The surface at issue on proteasome assembly chaperone 4 from Babesia was a patch where strands near the start of the chain lay beside a helix near its end. It offered a binder a mixture of backbone groups, hydrophobic side chains and charges. The binder was a nanobody, numbered here sequentially along its chain, as is the target.

Target sequence: MEVHKASFSVYDKTLNVMSVELKSGVYIWVGDESLTFQDLHCGFPNTTIQGEDTLGTTLIGDLDAISSDISKALAKKLNIPVFLSLNYDETDCTVQSVLQQELMDTIINMYPQYVKT

Starting nanobody: QVQLQESGGGLVQAGSSLRLACAATGSSLTFNRMGWYRQAPGKQRGMVAIIQRGGNPYYADSVKGRFTISRDNAKNTVYLQMNSLKPEDTATYYCHATALRYIGSYLGEADYWGQGTQVTVSS

Co-folded model of the target and the binder:
């Protein structure tokens, strides 16, 4: 099993990424050097019968965590299930928006073979 | 070879304005961050302003409200509008950019620096 590694920055703070491909999806861990694991959300690429929303579920952590939204967005973009553990304690909405943008870009560059055209 | 070229520095009086520009040449890289750092004689280099690809700016407290950073992604150029300049703004201003690059199997940020442009603010 190959571990894919990356890093990206949100302003002047750097975050590490570790990701592995699963039989049916990808697992993505994001965090600092403390290697914490207190958040886990799964996003699915499929939509409801009405075709409007991606599905997701919280496995560990808060239901309203930004990682829930990010896991759904990634699953939609990659068209595979995404298990995201985001271990970054930030409540500022502007910083969270930058985090989401940079993480999305990093994962898209990590897995270009999955990106839906 | 990627090169960052600064322009727009000079000598001005306190209260004046300057606009710095930094253009990236020699590559079609897309930079995830661009920014400005400054170093006064005898001081450490410090962050002035950073702007992410999406246009989200971040400023040092000492320049917030006076300086405005912007970028033109099509031209790979970052700008720093410096208003209400003070003598303590006197420094060499360095352009900085980062891009995601593979180093072996690791996808990380590569740093690029300009040569610097002098800004001198006289009282």
């Amino acid at each position: 099993m190959e571990v894919h590694k990356a890093s990206f920055s949100v302003y002047d703070k750097t975050l590490n990424v570790m990701s592995v491909e699963l039989k049916s999806g990808v697992y993505i861990w994001v965090g600092d050097e403390s290697l914490t694991f207190q958040d886990l959300h799964c996003g699915f690429p499929n939509t409801t019968i009405q075709g409007e929303d991606t599905l997701g579920t919280t496995l560990i952590g808060d239901l309203d965590a930004i990682s829930s939204d990010i896991s759904k967005a990634l699953a939609k973009k990659l068209n595979i299930p995404v298990f995201l553990s985001l271990n970054y304690d930030e409540t500022d909405c502007t910083v969270q928006s930058v985090l989401q943008q940079e993480l999305m870009d990093t994962i898209i560059n990590m897995y270009p073979q999955y990106v839906k055209t | 070879q990627v090169q960052l070229q600064e322009s727009g520095g000079g000598l001005v009086q306190a209260g004046s304005s300057l606009r710095l520009a930094c253009a990236a040449t020699g590559s079609s890289l897309t930079f995830n961050r661009m920014g400005w750092y400054r170093q006064a004689p005898g001081k450490q280099r410090g962050m002035v302003a950073i702007i992410q690809r999406g246009g989200n700016p971040y400023y040092a407290d000492s320049v917030k409200g006076r300086f405005t950073i912007s970028r033109d992604n099509a031209k790979n150029t970052v700008y720093l509008q410096m208003n209400s300049l003070k003598p303590e703004d006197t420094a060499t201003y360095y352009c900085h950019a980062t891009a995601l690059r593979y180093i072996g199997s690791y996808l990380g940020e590569a740093d690029y620096w300009g040569q610097g442009t002098q800004v001198t603010v006289s009282s």

All structures and binding effects described here were computed, and none was measured. Each step made one replacement in the incumbent, the best design up to that point. The first incumbent was the starting nanobody, which could not be placed on the target with confidence.

The first step was G54Y in CDR2, and this variant was predicted to be a weaker binder than the incumbent. A flexible glycine gave way to a bulky ring, but neither design had a reliable position on the target, so no contact could explain the loss.

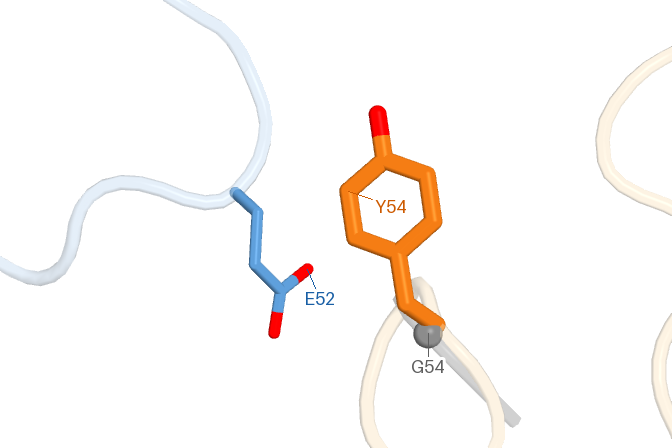
G54Y near target E52, with the old binder laid onto the new pose, the old residue in gray, the new one in orange and the target's in blue. Dashes in these pictures mark polar contacts in a single prediction; a bond that most other predictions lack is treated as absent in the text.

For Y106E in CDR3, predicted binding strength seemed level with the incumbent's. Exchanging an aromatic ring for an acid left the placement just as uncertain, and the tyrosine stayed.

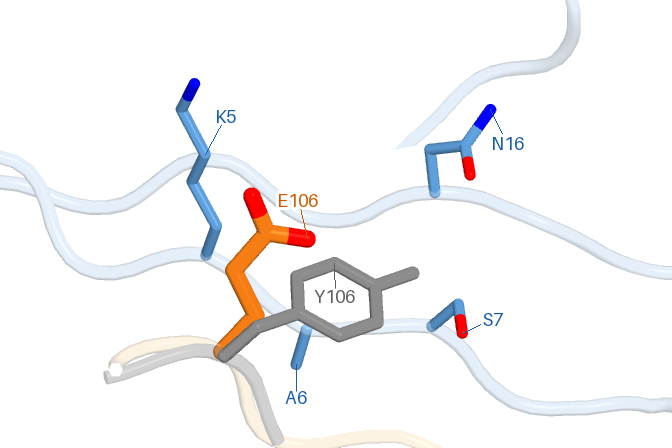
Y106E with target K5, A6, S7 and N16.

Were the binder to take on E109Y, also in CDR3, the expected result would be a loss of binding. This was the opposite exchange, acid for ring. With no trustworthy pose on either side, the cause remained open, and the glutamate was kept.

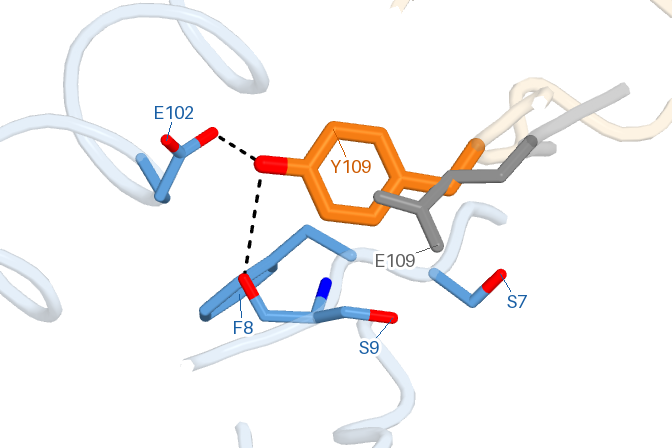
E109Y with target S7, F8, S9 and E102.

The CDR2 replacement R53K gave a weaker binder in the prediction. Lysine preserves arginine's charge while offering fewer hydrogen-bond donors, but the complex was still too uncertain to show whether that mattered.

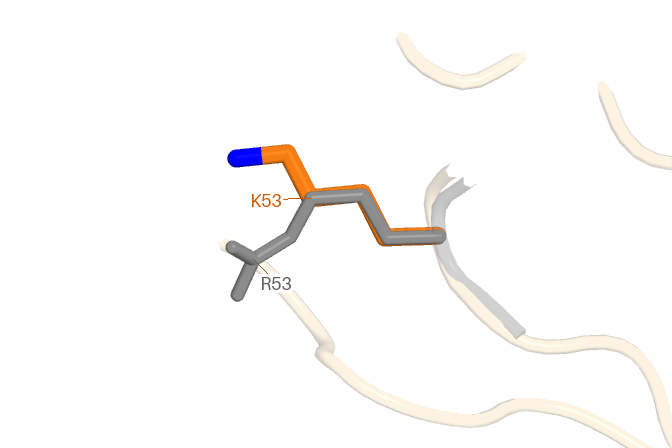
R53K, with the old binder laid onto the new pose and no target residue near enough to draw.

Computed binding for G108K in CDR3 came out stronger than for the incumbent. The nanobody now had a credible position on the target, although the lysine itself only grazed target S7, too little to explain the gain. Glycine allows a backbone many shapes, so replacing it may have steadied the loop. G108K was carried forward as the new incumbent.

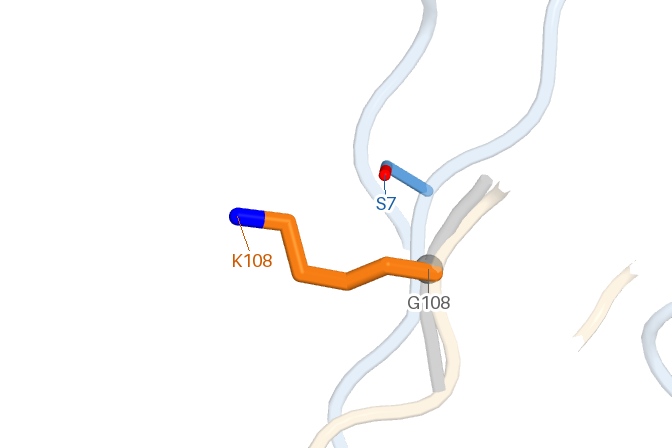
G108K with target S7.

Adding Q52Y in CDR2 was predicted to improve binding. The glutamine had rested against target Y11 and V98. The tyrosine kept those contacts, extended to E102 on the helix, and formed hydrogen bonds to the target backbone at S9 and Y11. Meanwhile binder R33 lost its own hydrogen bond to the Y11 backbone. The trade was plausibly worthwhile because tyrosine can do both jobs this spot offers, with a ring to cover hydrophobic surface and a hydroxyl to meet backbone groups. The incumbent now carried G108K+Q52Y.

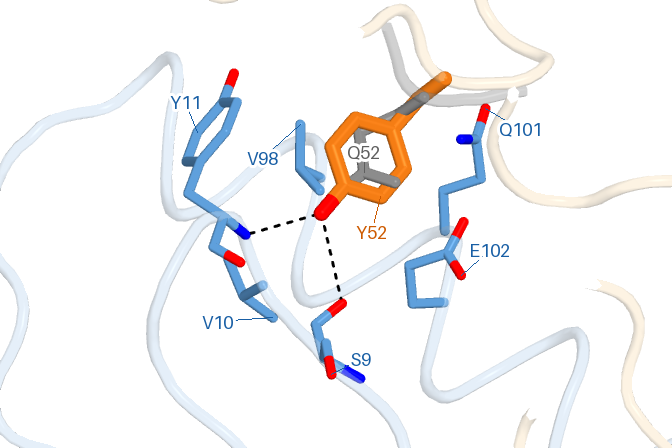
Q52Y with target S9, V10, Y11, V98, Q101 and E102.

On this new background, Y106E was predicted to bind about as well as the incumbent. The binder's tyrosine lay against target K5 and A6, whereas the glutamate touched only K5 and formed no salt bridge with it. An opposite charge nearby evidently did not guarantee a useful pairing, and the tyrosine was retained.

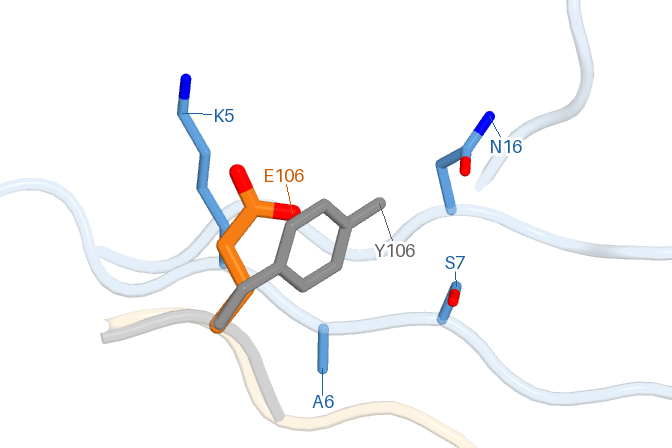
Y106E with target K5, A6, S7 and N16.

Modelled binding strength for L100R in CDR3 was higher than the incumbent's. Leucine had simply leaned on target T106. Arginine formed salt bridges with target E102 and D105, hydrogen-bonded to the E102 backbone and to T106, and lay along D105 and T106. Acids about a turn apart share a face of a helix, and a long side chain ending in a broad, positive guanidinium group can reach both. That fit was the likely source of the gain, and the incumbent became G108K+Q52Y+L100R.

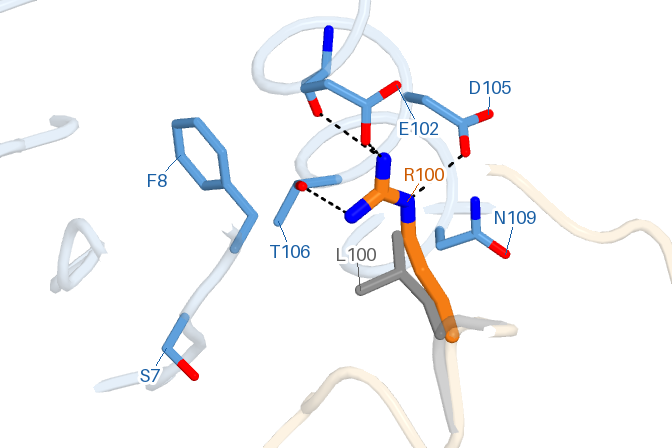
L100R with target S7, F8, E102, D105, T106 and N109.

Introducing S105D in CDR3 brought no real change in predicted binding. Serine and aspartate alike only brushed target K5, so the added negative charge apparently sat too far out to help. The incumbent stood.

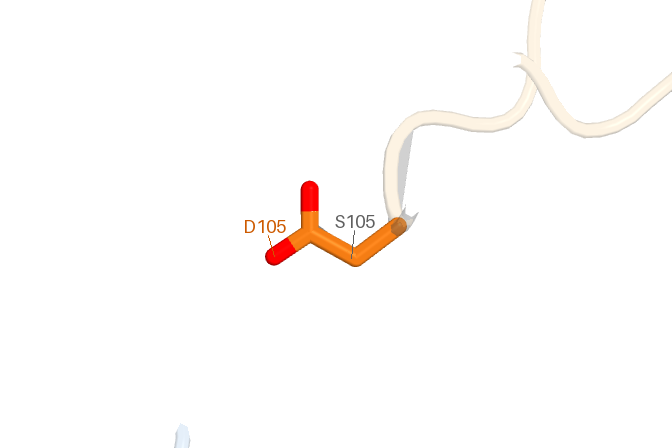
S105D, with no target residue near enough to draw.

The Y102F variant, again in CDR3, was computed to be as effective a binder as the incumbent. The binder's tyrosine had made glancing contact with target N109 and M110, and phenylalanine did so with N109 alone. The hydroxyl seemed dispensable at this rim position, but removing it gained nothing, so the replacement was not adopted.

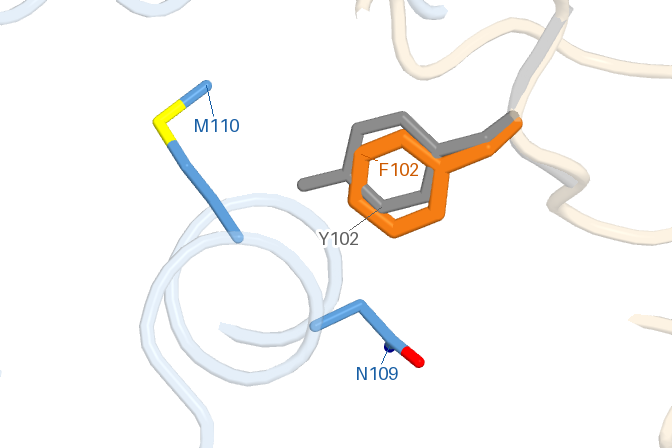
Y102F with target N109 and M110.

With R100Y, predicted binding fell below the incumbent's. The tyrosine found some work, lying against target F8, D105 and N109 and hydrogen-bonding to E102. However, arginine's salt bridges and its contacts with target T106 were gone. A large neutral side chain appeared to be only a partial substitute for a charged one facing these acids.

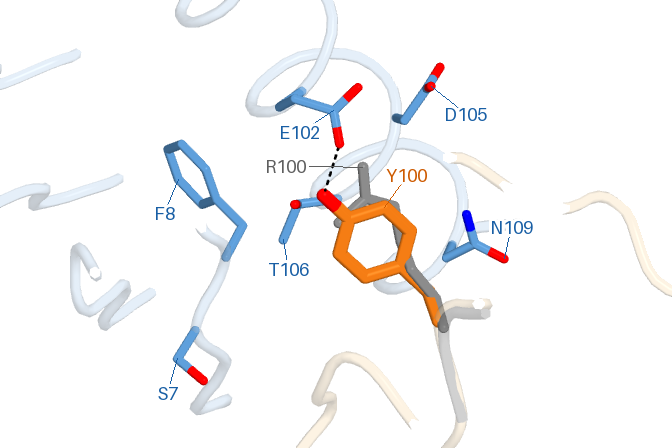
R100Y with target S7, F8, E102, D105, T106 and N109.

Were the binder to take on R100N, a large loss of binding would be expected. Asparagine made only faint contact with target D105, T106 and N109, reproducing none of arginine's salt bridges or hydrogen bonds. Polarity without length or charge was apparently insufficient.

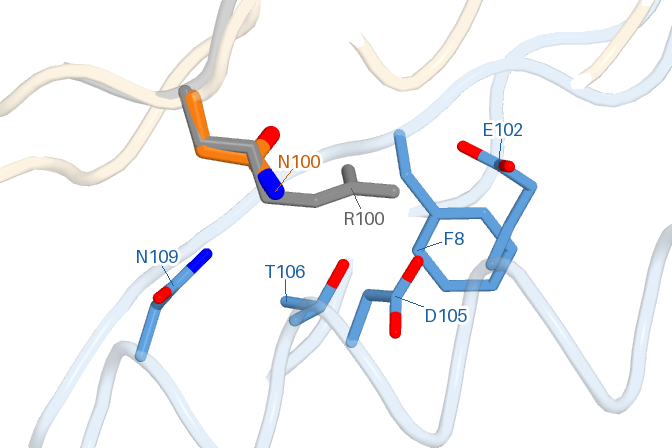
R100N with target F8, E102, D105, T106 and N109.

R100T was predicted to be a much weaker binder than the incumbent. Where arginine had spanned the acids of the helix, threonine just skimmed target N109. Its hydroxyl sits close to its own backbone and was probably too far away to recover any of those bonds.

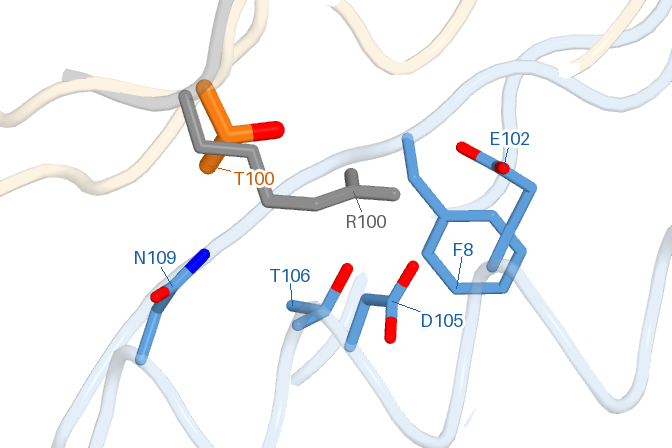
R100T with target F8, E102, D105, T106 and N109.

Computed binding strength for Y52R in CDR2 was far lower than the incumbent's. The tyrosine had joined the target's S9 and Y11 backbone to the helix at V98 and E102, and with arginine there the nanobody could no longer be placed reliably. There were thus no new contacts to inspect. A reasonable inference is that the spot favored a ring with a hydroxyl over a flexible polar chain, whether glutamine or arginine, even with an acid close by.

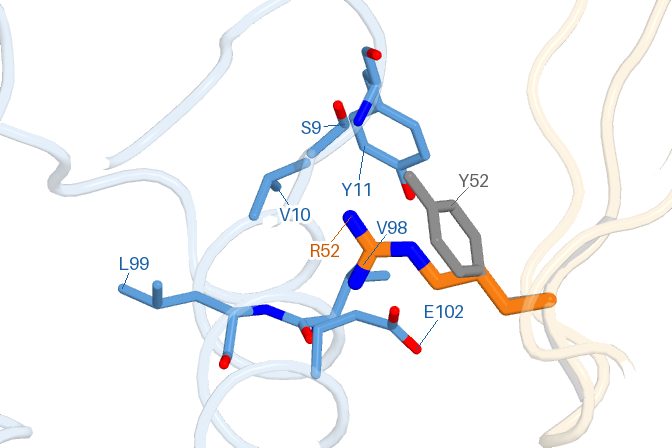
Y52R, with the variant laid onto the earlier design's pose, beside target S9, V10, Y11, V98, L99 and E102.

Making the CDR1 replacement N32D led to a large predicted loss of binding. Asparagine had hydrogen-bonded to target E102, while aspartate put a negative charge next to that same acid. Binder R100 also lost its salt bridge with target D105. Since the two side chains are nearly the same shape, the likely cause was the exchange of a hydrogen-bond donor for a repelling charge, with the disturbance spreading to the arginine.

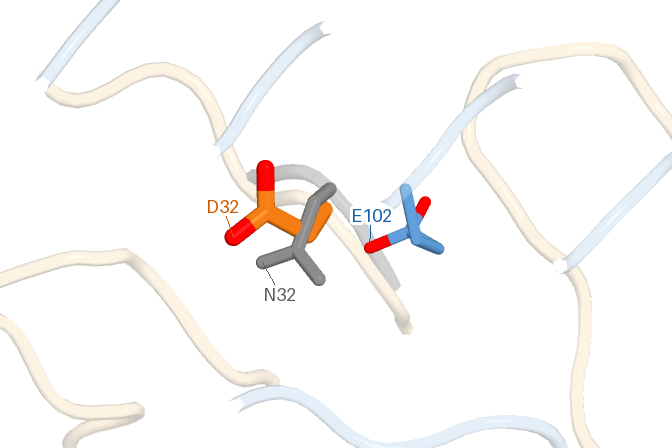
N32D with target E102.

At the next CDR1 position, R33L gave a binder predicted to match the incumbent. The arginine, without its backbone hydrogen bond since Q52Y, only lightly touched target S9 and Y11, and leucine made no lasting contact at all. There seemed to be little left to lose here, and the incumbent was unchanged.

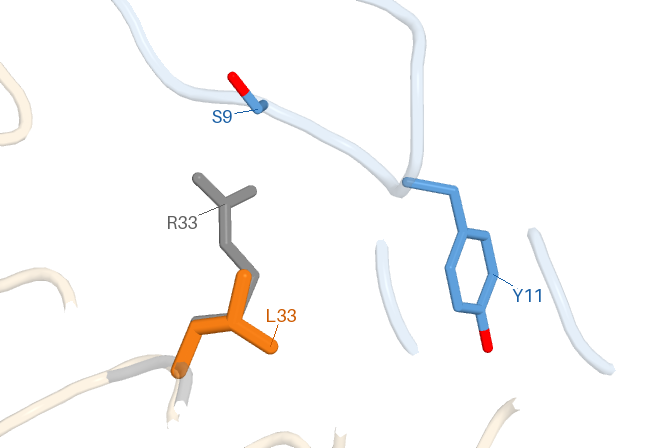
R33L with target S9 and Y11.

For N56F in CDR2, modelled binding was about level with the incumbent's. Asparagine sat against target V98, and phenylalanine covered S97 as well. The added contact brought no clear benefit, perhaps because it lay at the edge of the patch, and asparagine stayed.

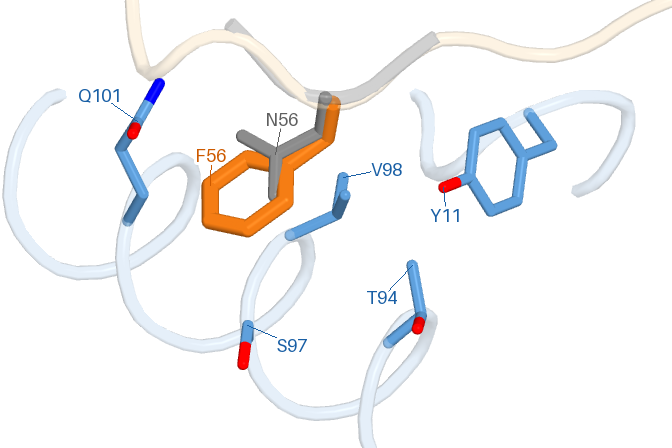
N56F with target Y11, T94, S97, V98 and Q101.

Were the binder to take on Y106F in CDR3, essentially no change in binding would be expected. The ring still lay on target K5 and A6 and now met S7 too. Together with the glutamate variant, this suggested a tolerant position that depended on neither the hydroxyl nor the ring. The replacement was not kept.

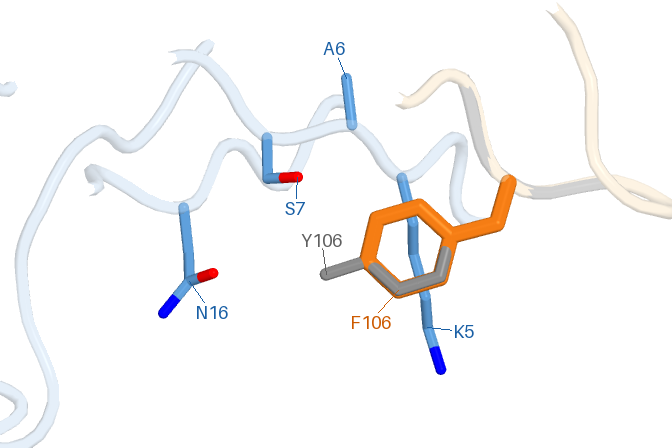
Y106F with target K5, A6, S7 and N16.

As a variant of the incumbent, R100I was a far weaker binder in the prediction. Isoleucine rested against target D105 and N109 but could form none of arginine's salt bridges or hydrogen bonds, and binder Y106 lost its contact with target A6. Hydrophobic contact alone seemed a poor answer to this acidic stretch of helix.

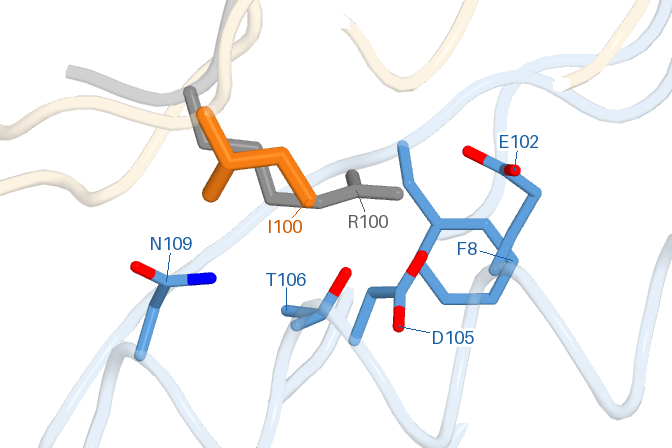
R100I with target F8, E102, D105, T106 and N109.

The best design overall was therefore G108K+Q52Y+L100R. It was predicted to bind far better than the starting nanobody, and its interface was modelled with confidence.

Final nanobody: QVQLQESGGGLVQAGSSLRLACAATGSSLTFNRMGWYRQAPGKQRGMVAIIYRGGNPYYADSVKGRFTISRDNAKNTVYLQMNSLKPEDTATYYCHATARRYIGSYLKEADYWGQGTQVTVSS

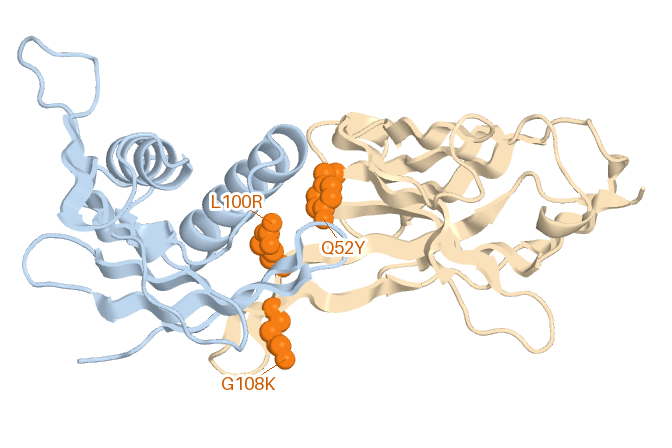
The whole final complex, with the target in pale blue, the binder in pale orange and the side chains that differ from the start as orange spheres.

The predictions favored a binder that held the target's strand and helix together. On the helix, target E102 and D105 called for a long, positive side chain at binder position 100, where arginine outdid every alternative tried, and for a neutral hydrogen-bond donor such as asparagine at binder position 32. Between strand and helix, binder position 52 did best with tyrosine, which bonded to the target backbone at S9 and Y11 while covering Y11 and V98. Binder I50 and Y58 added to the cover of target Y11.

Along the strand, binder L107 paired backbone to backbone with target K5 and S7 and lay against target A6, T106, N109 and M110. Binder E109 rested on target F8 and S9 and hydrogen-bonded to S9, despite the like charge of target E102 nearby. These roles rested mainly on the modelled structure, since L107 was never varied and E109 only before a reliable pose emerged. Lysine was favored over glycine at binder position 108, for reasons its contacts did not reveal.

The predictions argued against an acid at binder position 32, arginine at 52, and uncharged side chains at 100, especially short ones. The replacements tried at binder positions 33, 56, 102, 105 and 106 made little difference. What the predictions favored was chemistry matched to the center of the patch: positive charge and hydrogen-bond donors for the acids of the helix, and an aromatic ring with a hydroxyl where helix met strand.